# Antibody variants against the sulfur carrier ThiS

ThiS is a small sulfur-carrier protein of thiamine biosynthesis. The site considered here is a face built from its strands and neighboring loops, with a helix at one edge. The binder is an antibody Fv, made of a VH and a VL domain.

Target sequence: MKLKLNGNDIDVKAKTIEELLKELDINPQRVVVEVNLEIIKRDRFADYKIKEGDSIEIVNFVGGG

Starting design: VH: QVQLVQSGAEVKKPGASVKVSCKASGYTFEPYLMNWMRQAPGQGLEWMGWITTSEGITKYADKFQGRVTFTLDTSISTAYMELSRLRSDDTAVYYCARQKSLTMPFDYWGQGTLVTVSS VL: DVVMTQSPLSLPVTLGQPASISCRSSQSLLYKNGDTRLHWYLQKPGQSPQLLIYKASNRFSGVPDRFSGSGSGTDFTLKISRVEAEDVGVYYCMQALEFPFTFGQGTKLEIK

Computed backbone of the complex, before any changes:
Amino acid sequence: MKLKLNGNDIDVKAKTIEELLKELDINPQRVVVEVNLEIIKRDRFADYKIKEGDSIEIVNFVGGG
Amino acid sequence: QVQLVQSGAEVKKPGASVKVSCKASGYTFEPYLMNWMRQAPGQGLEWMGWITTSEGITKYADKFQGRVTFTLDTSISTAYMELSRLRSDDTAVYYCARQKSLTMPFDYWGQGTLVTVSS
Amino acid sequence: DVVMTQSPLSLPVTLGQPASISCRSSQSLLYKNGDTRLHWYLQKPGQSPQLLIYKASNRFSGVPDRFSGSGSGTDFTLKISRVEAEDVGVYYCMQALEFPFTFGQGTKLEIK
Repeated sequence: MKLKLNGNDIDVKAKTIEELLKELDINPQRVVVEVNLEIIKRDRFADYKIKEGDSIEIVNFVGGG
Repeated sequence: QVQLVQSGAEVKKPGASVKVSCKASGYTFEPYLMNWMRQAPGQGLEWMGWITTSEGITKYADKFQGRVTFTLDTSISTAYMELSRLRSDDTAVYYCARQKSLTMPFDYWGQGTLVTVSS
Repeated sequence: DVVMTQSPLSLPVTLGQPASISCRSSQSLLYKNGDTRLHWYLQKPGQSPQLLIYKASNRFSGVPDRFSGSGSGTDFTLKISRVEAEDVGVYYCMQALEFPFTFGQGTKLEIK
């Protein structure tokens, strides 16, 4: 599916935030995730379904932001 | 009406700690970010970091890493900033400011808290 | 850190005349989605800062239309078409592209 990730167009196979972070090799304990201007709690990453055209921001809060 | 009300002015000695509160009203406290800035007398603004109000995840500016701690009490819609090992050059007005989302600016600010550090 | 440089630092203006404040960043503030991560704040005497302009050119709710922002890349301008007495204070630009977020030195606008 096609998403906007940190301002870039990207094509991914992930269907949830957890799957997206795994596909990108990102540690879920090191990031804040926002989907369509809403910050998503980490305990929702496994259940939160992402969809075509979503705008996602991933910000690392450990070591450099 | 969105309002951020901060705790009162403080006078501290070098080496002490200070904890400033920022009580939010007029909006749903979660899921926002709370940012902290400071302004030394007659100087410009300096960003100290943020905390997510939904989970308490913090990002600190490197300059303050190891001395500053942001915390929350979400039951009373309040954010806290604690700065330890105070020095005279920590004398400043400290501000909290609301940020709606990771890509948006700081839209509402607290009234400021003067912290004076003197021997 | 991204350095933000404002000019002038002191801006005396005749009431009713236009004012222009420049802000320059040490690197581009253009985000990959096309947004510019540059914001303008006004700190009136004895008050906390208030948001005026976000993402270079968008007026925040309740900000009079005599305020406008422009620019892209590294060079930004805040304009006031007709200065009023309530516009007195210190104007700050801020970048929000890279941590730490950084402010310009401020421009003090005064009525002469």

The ThiS strands present Val32 and Val59 alongside the acidic Glu34 and Glu57. Loops supply Asn6, Gly7, Leu37, Ile39, Lys41, Phe61 and a glycine-rich tail, and the helix supplies Arg42. Numbering is sequential along each chain, and antibody residues are marked VH or VL.

Each design is compared with the baseline, the best design up to that point. All structures and effects on binding are computed rather than measured, so they may be mistaken.

## 1. VH S101N

With VH S101N, in CDR-H3, predicted binding is reduced. The serine rests against ThiS Leu37, whereas the asparagine variant cannot be placed reliably on the target. A larger polar group may fit poorly beside that leucine, though there are no dependable new contacts to confirm this. The starting design remains the baseline.

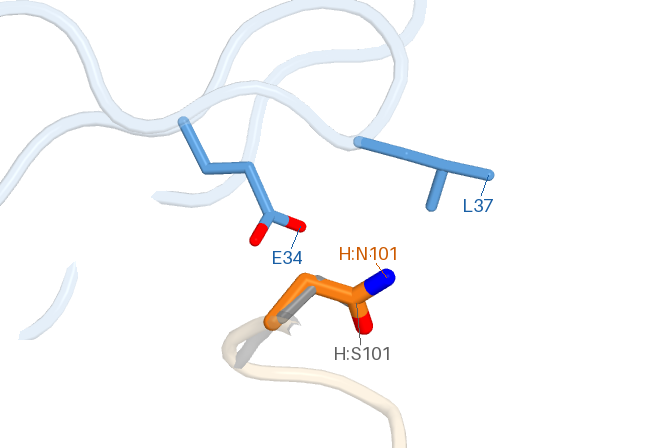
VH S101N near ThiS Glu34 and Leu37, with the old side chain in gray, the new one in orange and target residues in blue. Here and below, any dashes link polar atoms that lie close in one sampled model; the text follows the consensus of the predictions, so the two can differ.

## 2. VL Y31S

The CDR-L1 substitution VL Y31S is computed to be strongly unfavorable. The tyrosine lies against ThiS Asn6, Gly7 and Glu57, and hydrogen bonds to both Glu57 and the Asn6 backbone. With serine, the model finds no convincing complex. Serine keeps a hydroxyl but probably lacks the reach and broad packing surface that the ring provides, and the tyrosine stays.

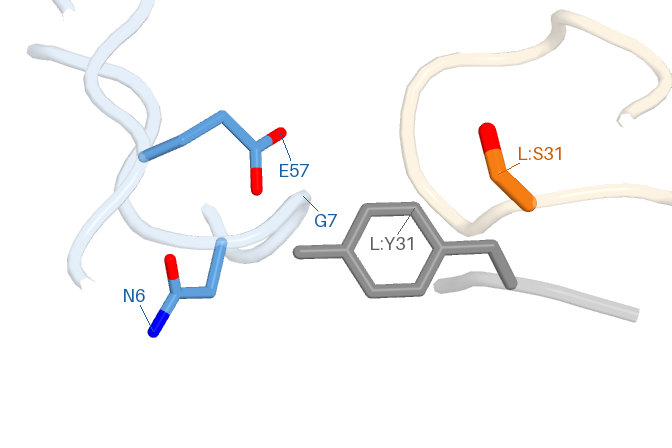
VL Y31S with ThiS Asn6, Gly7 and Glu57.

## 3. VH P31K + VL K32L

Predicted affinity is much higher with VH P31K + VL K32L, and the pair becomes the baseline. In CDR-H1, VH Pro31 only grazes ThiS Ile39, and the lysine replacing it has no persistent partner. In CDR-L1, VL Leu32 sits against ThiS Gly7 just as the lysine did.

The contacts therefore leave the gain unexplained. Leucine may suit the exposed backbone of a glycine better than a charged side chain does, but neither substitution is tested alone.

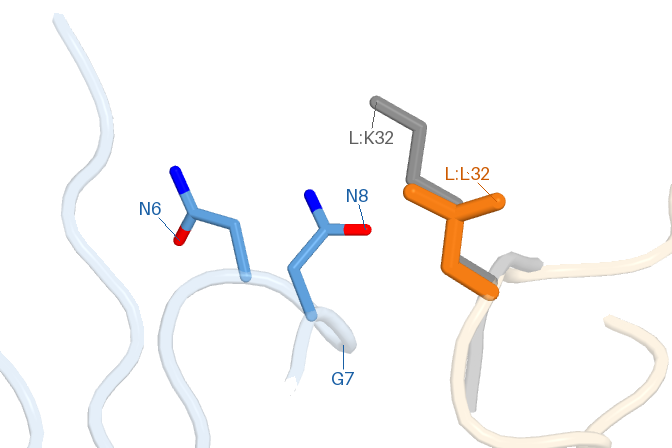
VL K32L beside ThiS Asn6, Gly7 and Asn8.

## 4. VH E55L + VH I57V + VL Y31H

Combining VH E55L + VH I57V + VL Y31H makes the antibody far less likely to bind, by the model, and none of the three is kept. In CDR-H2 of the baseline, VH Glu55 lies along ThiS Lys41 and Arg42, forming a salt bridge with the arginine and a hydrogen bond to its backbone. VH Ile57 touches ThiS Val32, Arg42 and Phe61, while VL Tyr31 links ThiS Asn6 and Glu57.

The variant has no trustworthy pose. Leucine cannot make the carboxylate's polar interactions, valine offers less surface than isoleucine, and histidine is shorter than tyrosine, so any of them could contribute.

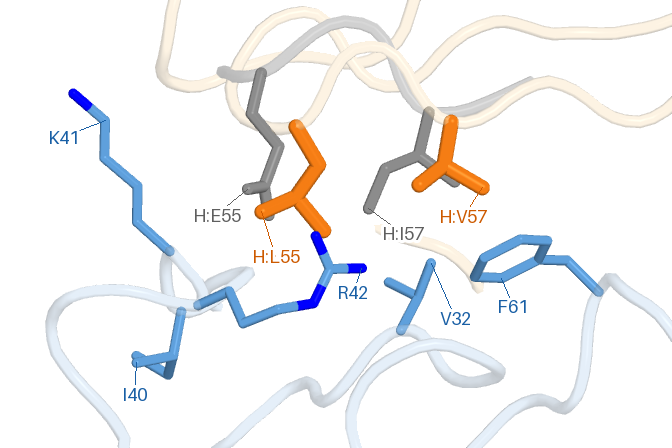
VH E55L + VH I57V with ThiS Val32, Ile40, Lys41, Arg42 and Phe61.

## 5. VH T103F

Predicted binding is improved by VH T103F, which is carried forward. This CDR-H3 position changes partners: threonine contacts ThiS Glu57, while phenylalanine contacts ThiS Val59. Covering an exposed valine with an aromatic ring plausibly buries more nonpolar surface. The gain comes even though VH Thr52 loses touch with ThiS Val32, and VL Asn33 with ThiS Gly7.

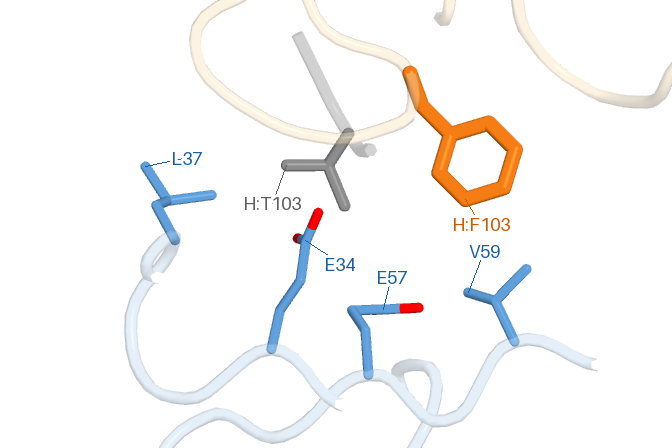
VH T103F among ThiS Glu34, Leu37, Glu57 and Val59.

## 6. VH I57P + VL L30V

For VH I57P + VL L30V, predicted affinity is much lower, and the baseline stands. VH Ile57 spans ThiS Val32, Arg42 and Phe61, but proline reaches only Phe61. VL position 30, in CDR-L1, makes no lasting contact as either leucine or valine. Suspicion falls on the proline, although this design alone cannot separate the two substitutions.

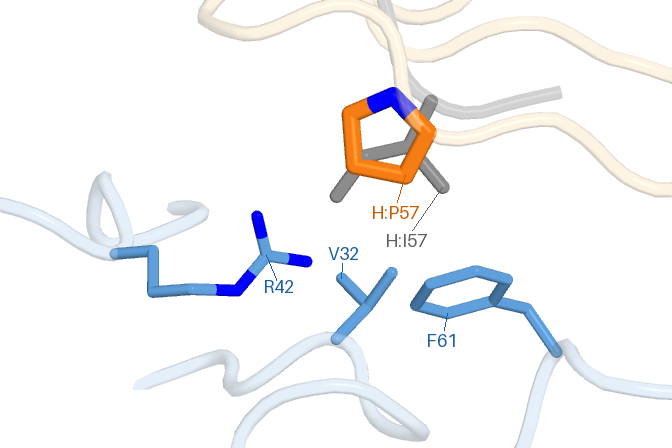
VH I57P with ThiS Val32, Arg42 and Phe61.

## 7. VH K100T + VH S101M

The adjacent CDR-H3 substitutions VH K100T + VH S101M are computed to be highly unfavorable and are dropped. Both original residues meet ThiS Leu37, the serine directly and the lysine only marginally, and the variant's placement is uncertain. Methionine might seem a natural partner for leucine, but, as with asparagine, its size may be the obstacle. Replacing the lysine with an uncharged, branched residue could also matter.

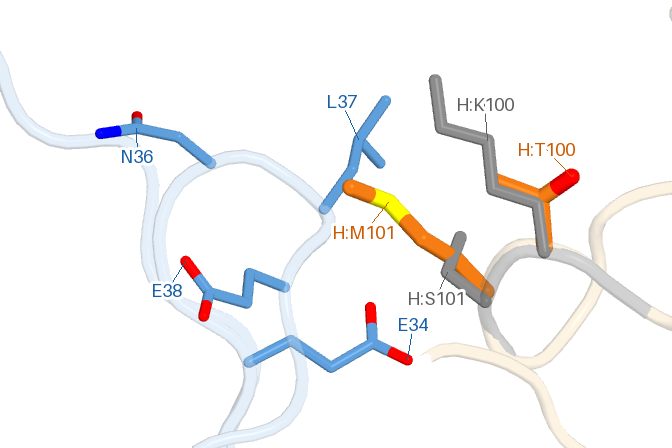
VH K100T + VH S101M laid onto the earlier design's pose, with ThiS Glu34, Asn36, Leu37 and Glu38.

## 8. VH I57P

On its own, VH I57P sharply reduces predicted binding, so the isoleucine stays. Here proline touches ThiS Val32 and Phe61 but again misses Arg42. Elsewhere, VH Lys59 loses a hydrogen bond to the backbone of ThiS Gly63, and VL Arg37 gains a salt bridge with ThiS Glu57.

The proline is thus enough for a large loss without VL L30V. Its ring restricts the backbone and removes an amide hydrogen, so it may distort CDR-H2 as well as shorten its reach.

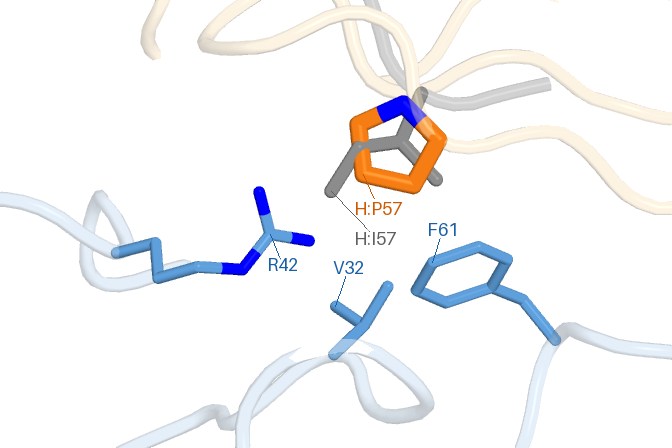
VH I57P beside ThiS Val32, Arg42 and Phe61.

## 9. VH E55K + VH K59L + VL F99R

By the model, VH E55K + VH K59L + VL F99R is much less likely to bind, leaving the baseline as it is. No well-defined complex emerges, so only the old contacts offer clues. VH E55K puts a positive charge where glutamate paired with ThiS Arg42. VH K59L removes the amine from a residue that bonded to the ThiS Gly63 backbone. In CDR-L3, VL F99R swaps the ring against ThiS Val59 for a charged group. Each is a plausible mismatch, and their shares are unknown.

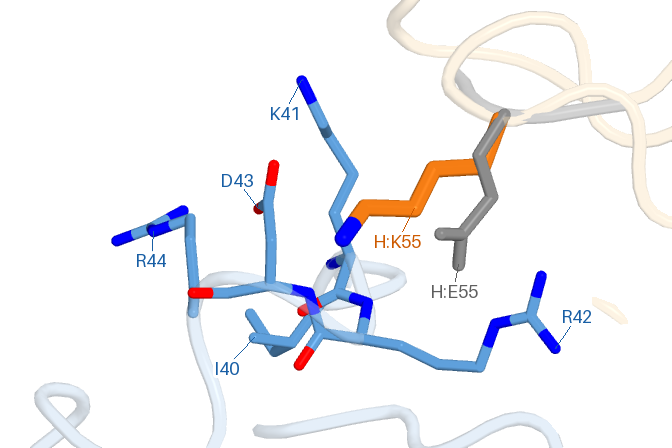
VH E55K superposed on the earlier design's pose, with ThiS Ile40, Lys41, Arg42, Asp43 and Arg44.

## 10. VH S101Q

VH S101Q gives a far lower predicted affinity and is not retained. Serine contacts ThiS Leu37, but with glutamine the antibody settles into no reliable orientation. Asparagine and glutamine have now each been unfavorable alone, and methionine as part of a pair. The simplest inference is that there is little room at this position.

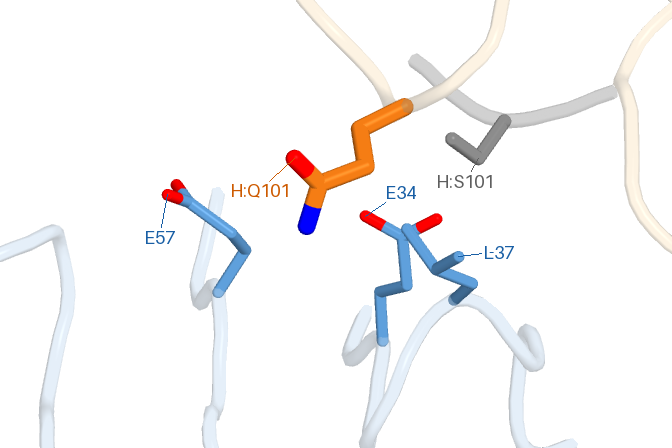
VH S101Q with ThiS Glu34, Leu37 and Glu57.

## 11. VH S101A + VL L32S + VL F99W

Together, VH S101A + VL L32S + VL F99W are computed to be favorable, and all three enter the baseline. VH Ala101 keeps the contact with ThiS Leu37, suggesting that a small side chain serves without a hydroxyl. VL Ser32 stays against ThiS Gly7 and adds a hydrogen bond to the Asn6 backbone, something a leucine side chain cannot do. VL Trp99 meets ThiS Val59, as phenylalanine did, with a broader ring system. The added bond is an appealing explanation, but the credit belongs to the set.

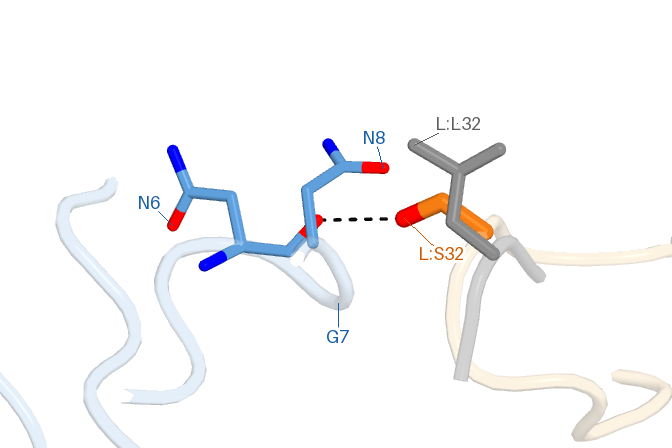
VL L32S next to ThiS Asn6, Gly7 and Asn8.

## 12. VH K100R

Predicted binding is essentially unchanged by VH K100R, and the baseline keeps its lysine. That lysine only brushes ThiS Leu37, whereas arginine hydrogen bonds to the Leu37 backbone. An extra bond need not bring a net gain: here it may merely repay the cost of displacing water and ordering a flexible side chain.

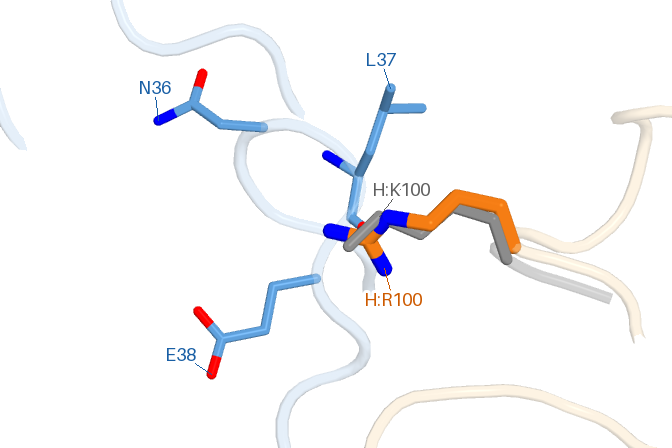
VH K100R with ThiS Asn36, Leu37 and Glu38.

## 13. VH S54R + VH E55D + VL Y31V

With VH S54R + VH E55D + VL Y31V, predicted binding is greatly reduced, and the design is set aside. Its pose is too uncertain for new contacts to be read. VH Ser54 sits against ThiS Lys41, where arginine could bring crowding and charge repulsion. VH Asp55 keeps the negative charge but may be too short to engage both the side chain and backbone of ThiS Arg42. VL Val31 has no hydroxyl for ThiS Asn6 or Glu57. These possible costs cannot be separated.

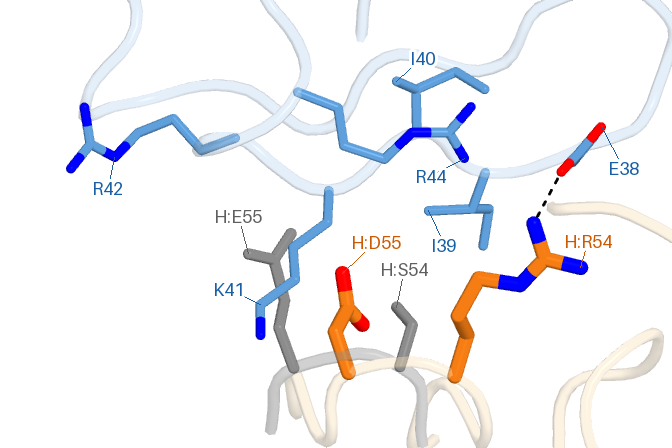
VH S54R + VH E55D with ThiS Glu38, Ile39, Ile40, Lys41, Arg42 and Arg44.

## 14. VL W99L

The single substitution VL W99L is computed to be very unfavorable, so tryptophan is retained. Leucine does not maintain the tryptophan's contact with ThiS Val59, and VH Trp50 also comes away from ThiS Phe61. A salt bridge forms between VL Arg37 and ThiS Glu57, but, as in design 8, it does not compensate. Since phenylalanine and tryptophan both reach Val59, the position seems to need the size and shape of an aromatic ring as well as hydrophobicity.

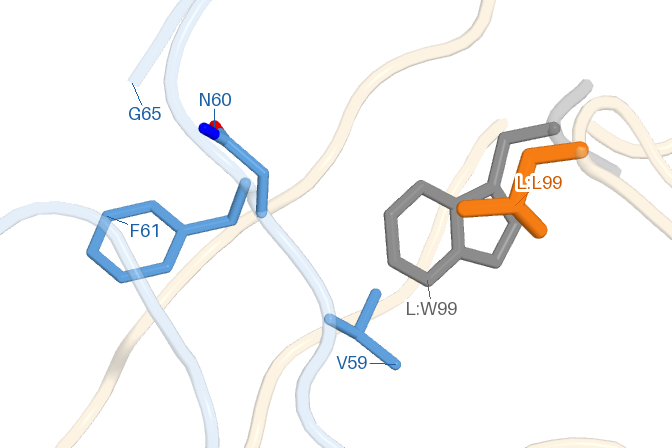
VL W99L near ThiS Val59, Asn60, Phe61 and Gly65.

## 15. VH L102D

Predicted affinity is far lower with VH L102D, which is not carried forward. This CDR-H3 leucine nestles against ThiS Val32, Glu34 and Val59, and its backbone hydrogen bonds to Glu34. With aspartate the antibody adopts a different pose, in which the new residue touches ThiS Ile10, pairs backbone to backbone with Asp9 and hydrogen bonds to the Asp11 backbone. A carboxylate is probably poorly tolerated between the valines and beside a glutamate, and the new contacts do not make up for the move.

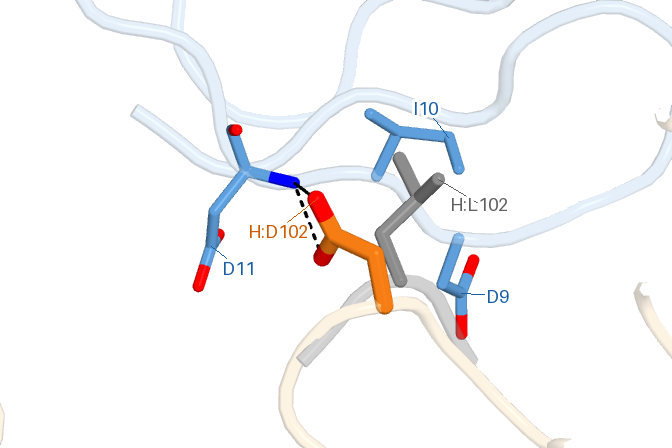
VH L102D with ThiS Asp9, Ile10 and Asp11, the old binder laid onto the new pose.

## 16. VH L102T + VL N33F + VL R37Y

The model makes VH L102T + VL N33F + VL R37Y far less likely to bind, and the baseline holds. No dependable arrangement of the complex is found. Threonine is shorter and more polar than leucine, so it may cover ThiS Val32 and Val59 poorly. In CDR-L1, VL Asn33 and VL Arg37 only skim ThiS Gly7 and Glu57, respectively, but aromatic replacements could crowd the interface. The loss cannot be assigned to the threonine alone.

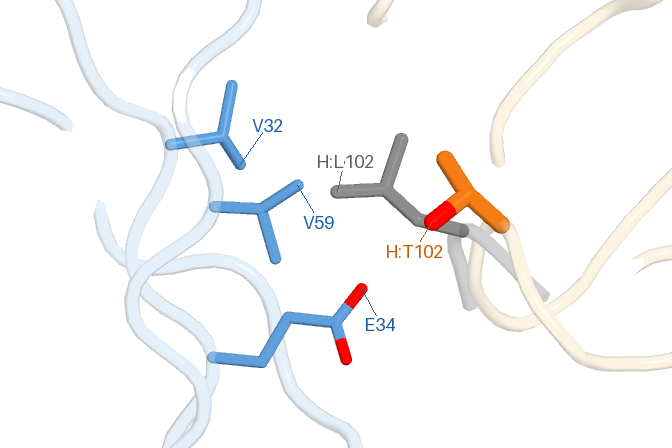
VH L102T placed on the earlier design's pose, with ThiS Val32, Glu34 and Val59.

## The highest-ranked design

Design 11 is the best of the series, with a confidently modelled interface and much higher predicted affinity than the start. Relative to the starting sequence, it carries VH P31K + VH S101A + VH T103F + VL K32S + VL F99W.

Final sequence: VH: QVQLVQSGAEVKKPGASVKVSCKASGYTFEKYLMNWMRQAPGQGLEWMGWITTSEGITKYADKFQGRVTFTLDTSISTAYMELSRLRSDDTAVYYCARQKALFMPFDYWGQGTLVTVSS VL: DVVMTQSPLSLPVTLGQPASISCRSSQSLLYSNGDTRLHWYLQKPGQSPQLLIYKASNRFSGVPDRFSGSGSGTDFTLKISRVEAEDVGVYYCMQALEWPFTFGQGTKLEIK

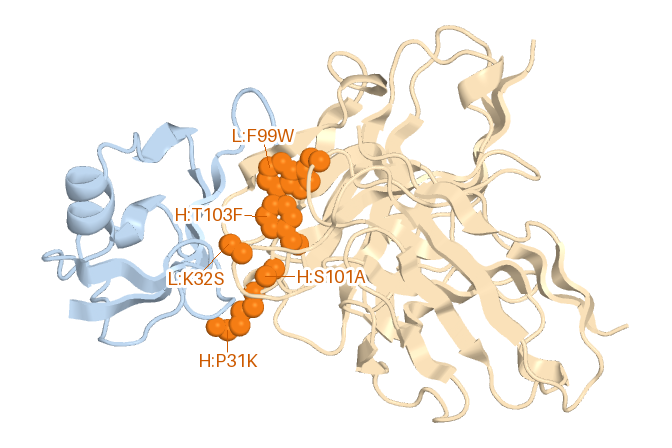
The whole final complex, with ThiS in pale blue, the antibody in pale orange and side chains that differ from the start as orange spheres.

## What ThiS wants from a binder

The predictions favor nonpolar cover for the target's exposed valines and their neighbors. VH Leu102 spans ThiS Val32 and Val59 while its backbone bonds to Glu34, and the aromatic VH Phe103 and VL Trp99 join it on Val59. VH Ile57 bridges ThiS Val32, Arg42 and Phe61. VH Trp50 on ThiS Phe61 and VH Leu33 on ThiS Ile39 extend this surface, though neither is varied.

Around that patch, the favored designs make specific polar contacts. VH Glu55 engages both the charge and the backbone of ThiS Arg42, and VL Tyr31 reaches from the ThiS Asn6 backbone to Glu57. Serine at VL 32 can also bond to that backbone. The evidence at VH 55 and VL 32 comes only from combined substitutions, as does that for VH Lys31, which has no stable contact. Beside ThiS Leu37, the model prefers a small residue at VH 101, alanine or serine.

The clearest things to avoid, by these predictions, are larger side chains at VH 101, aspartate at VH 102, proline at VH 57, and loss of the aromatic ring at VL 31 or VL 99. With less certainty, they also disfavor positive charge facing ThiS Lys41 and Arg42.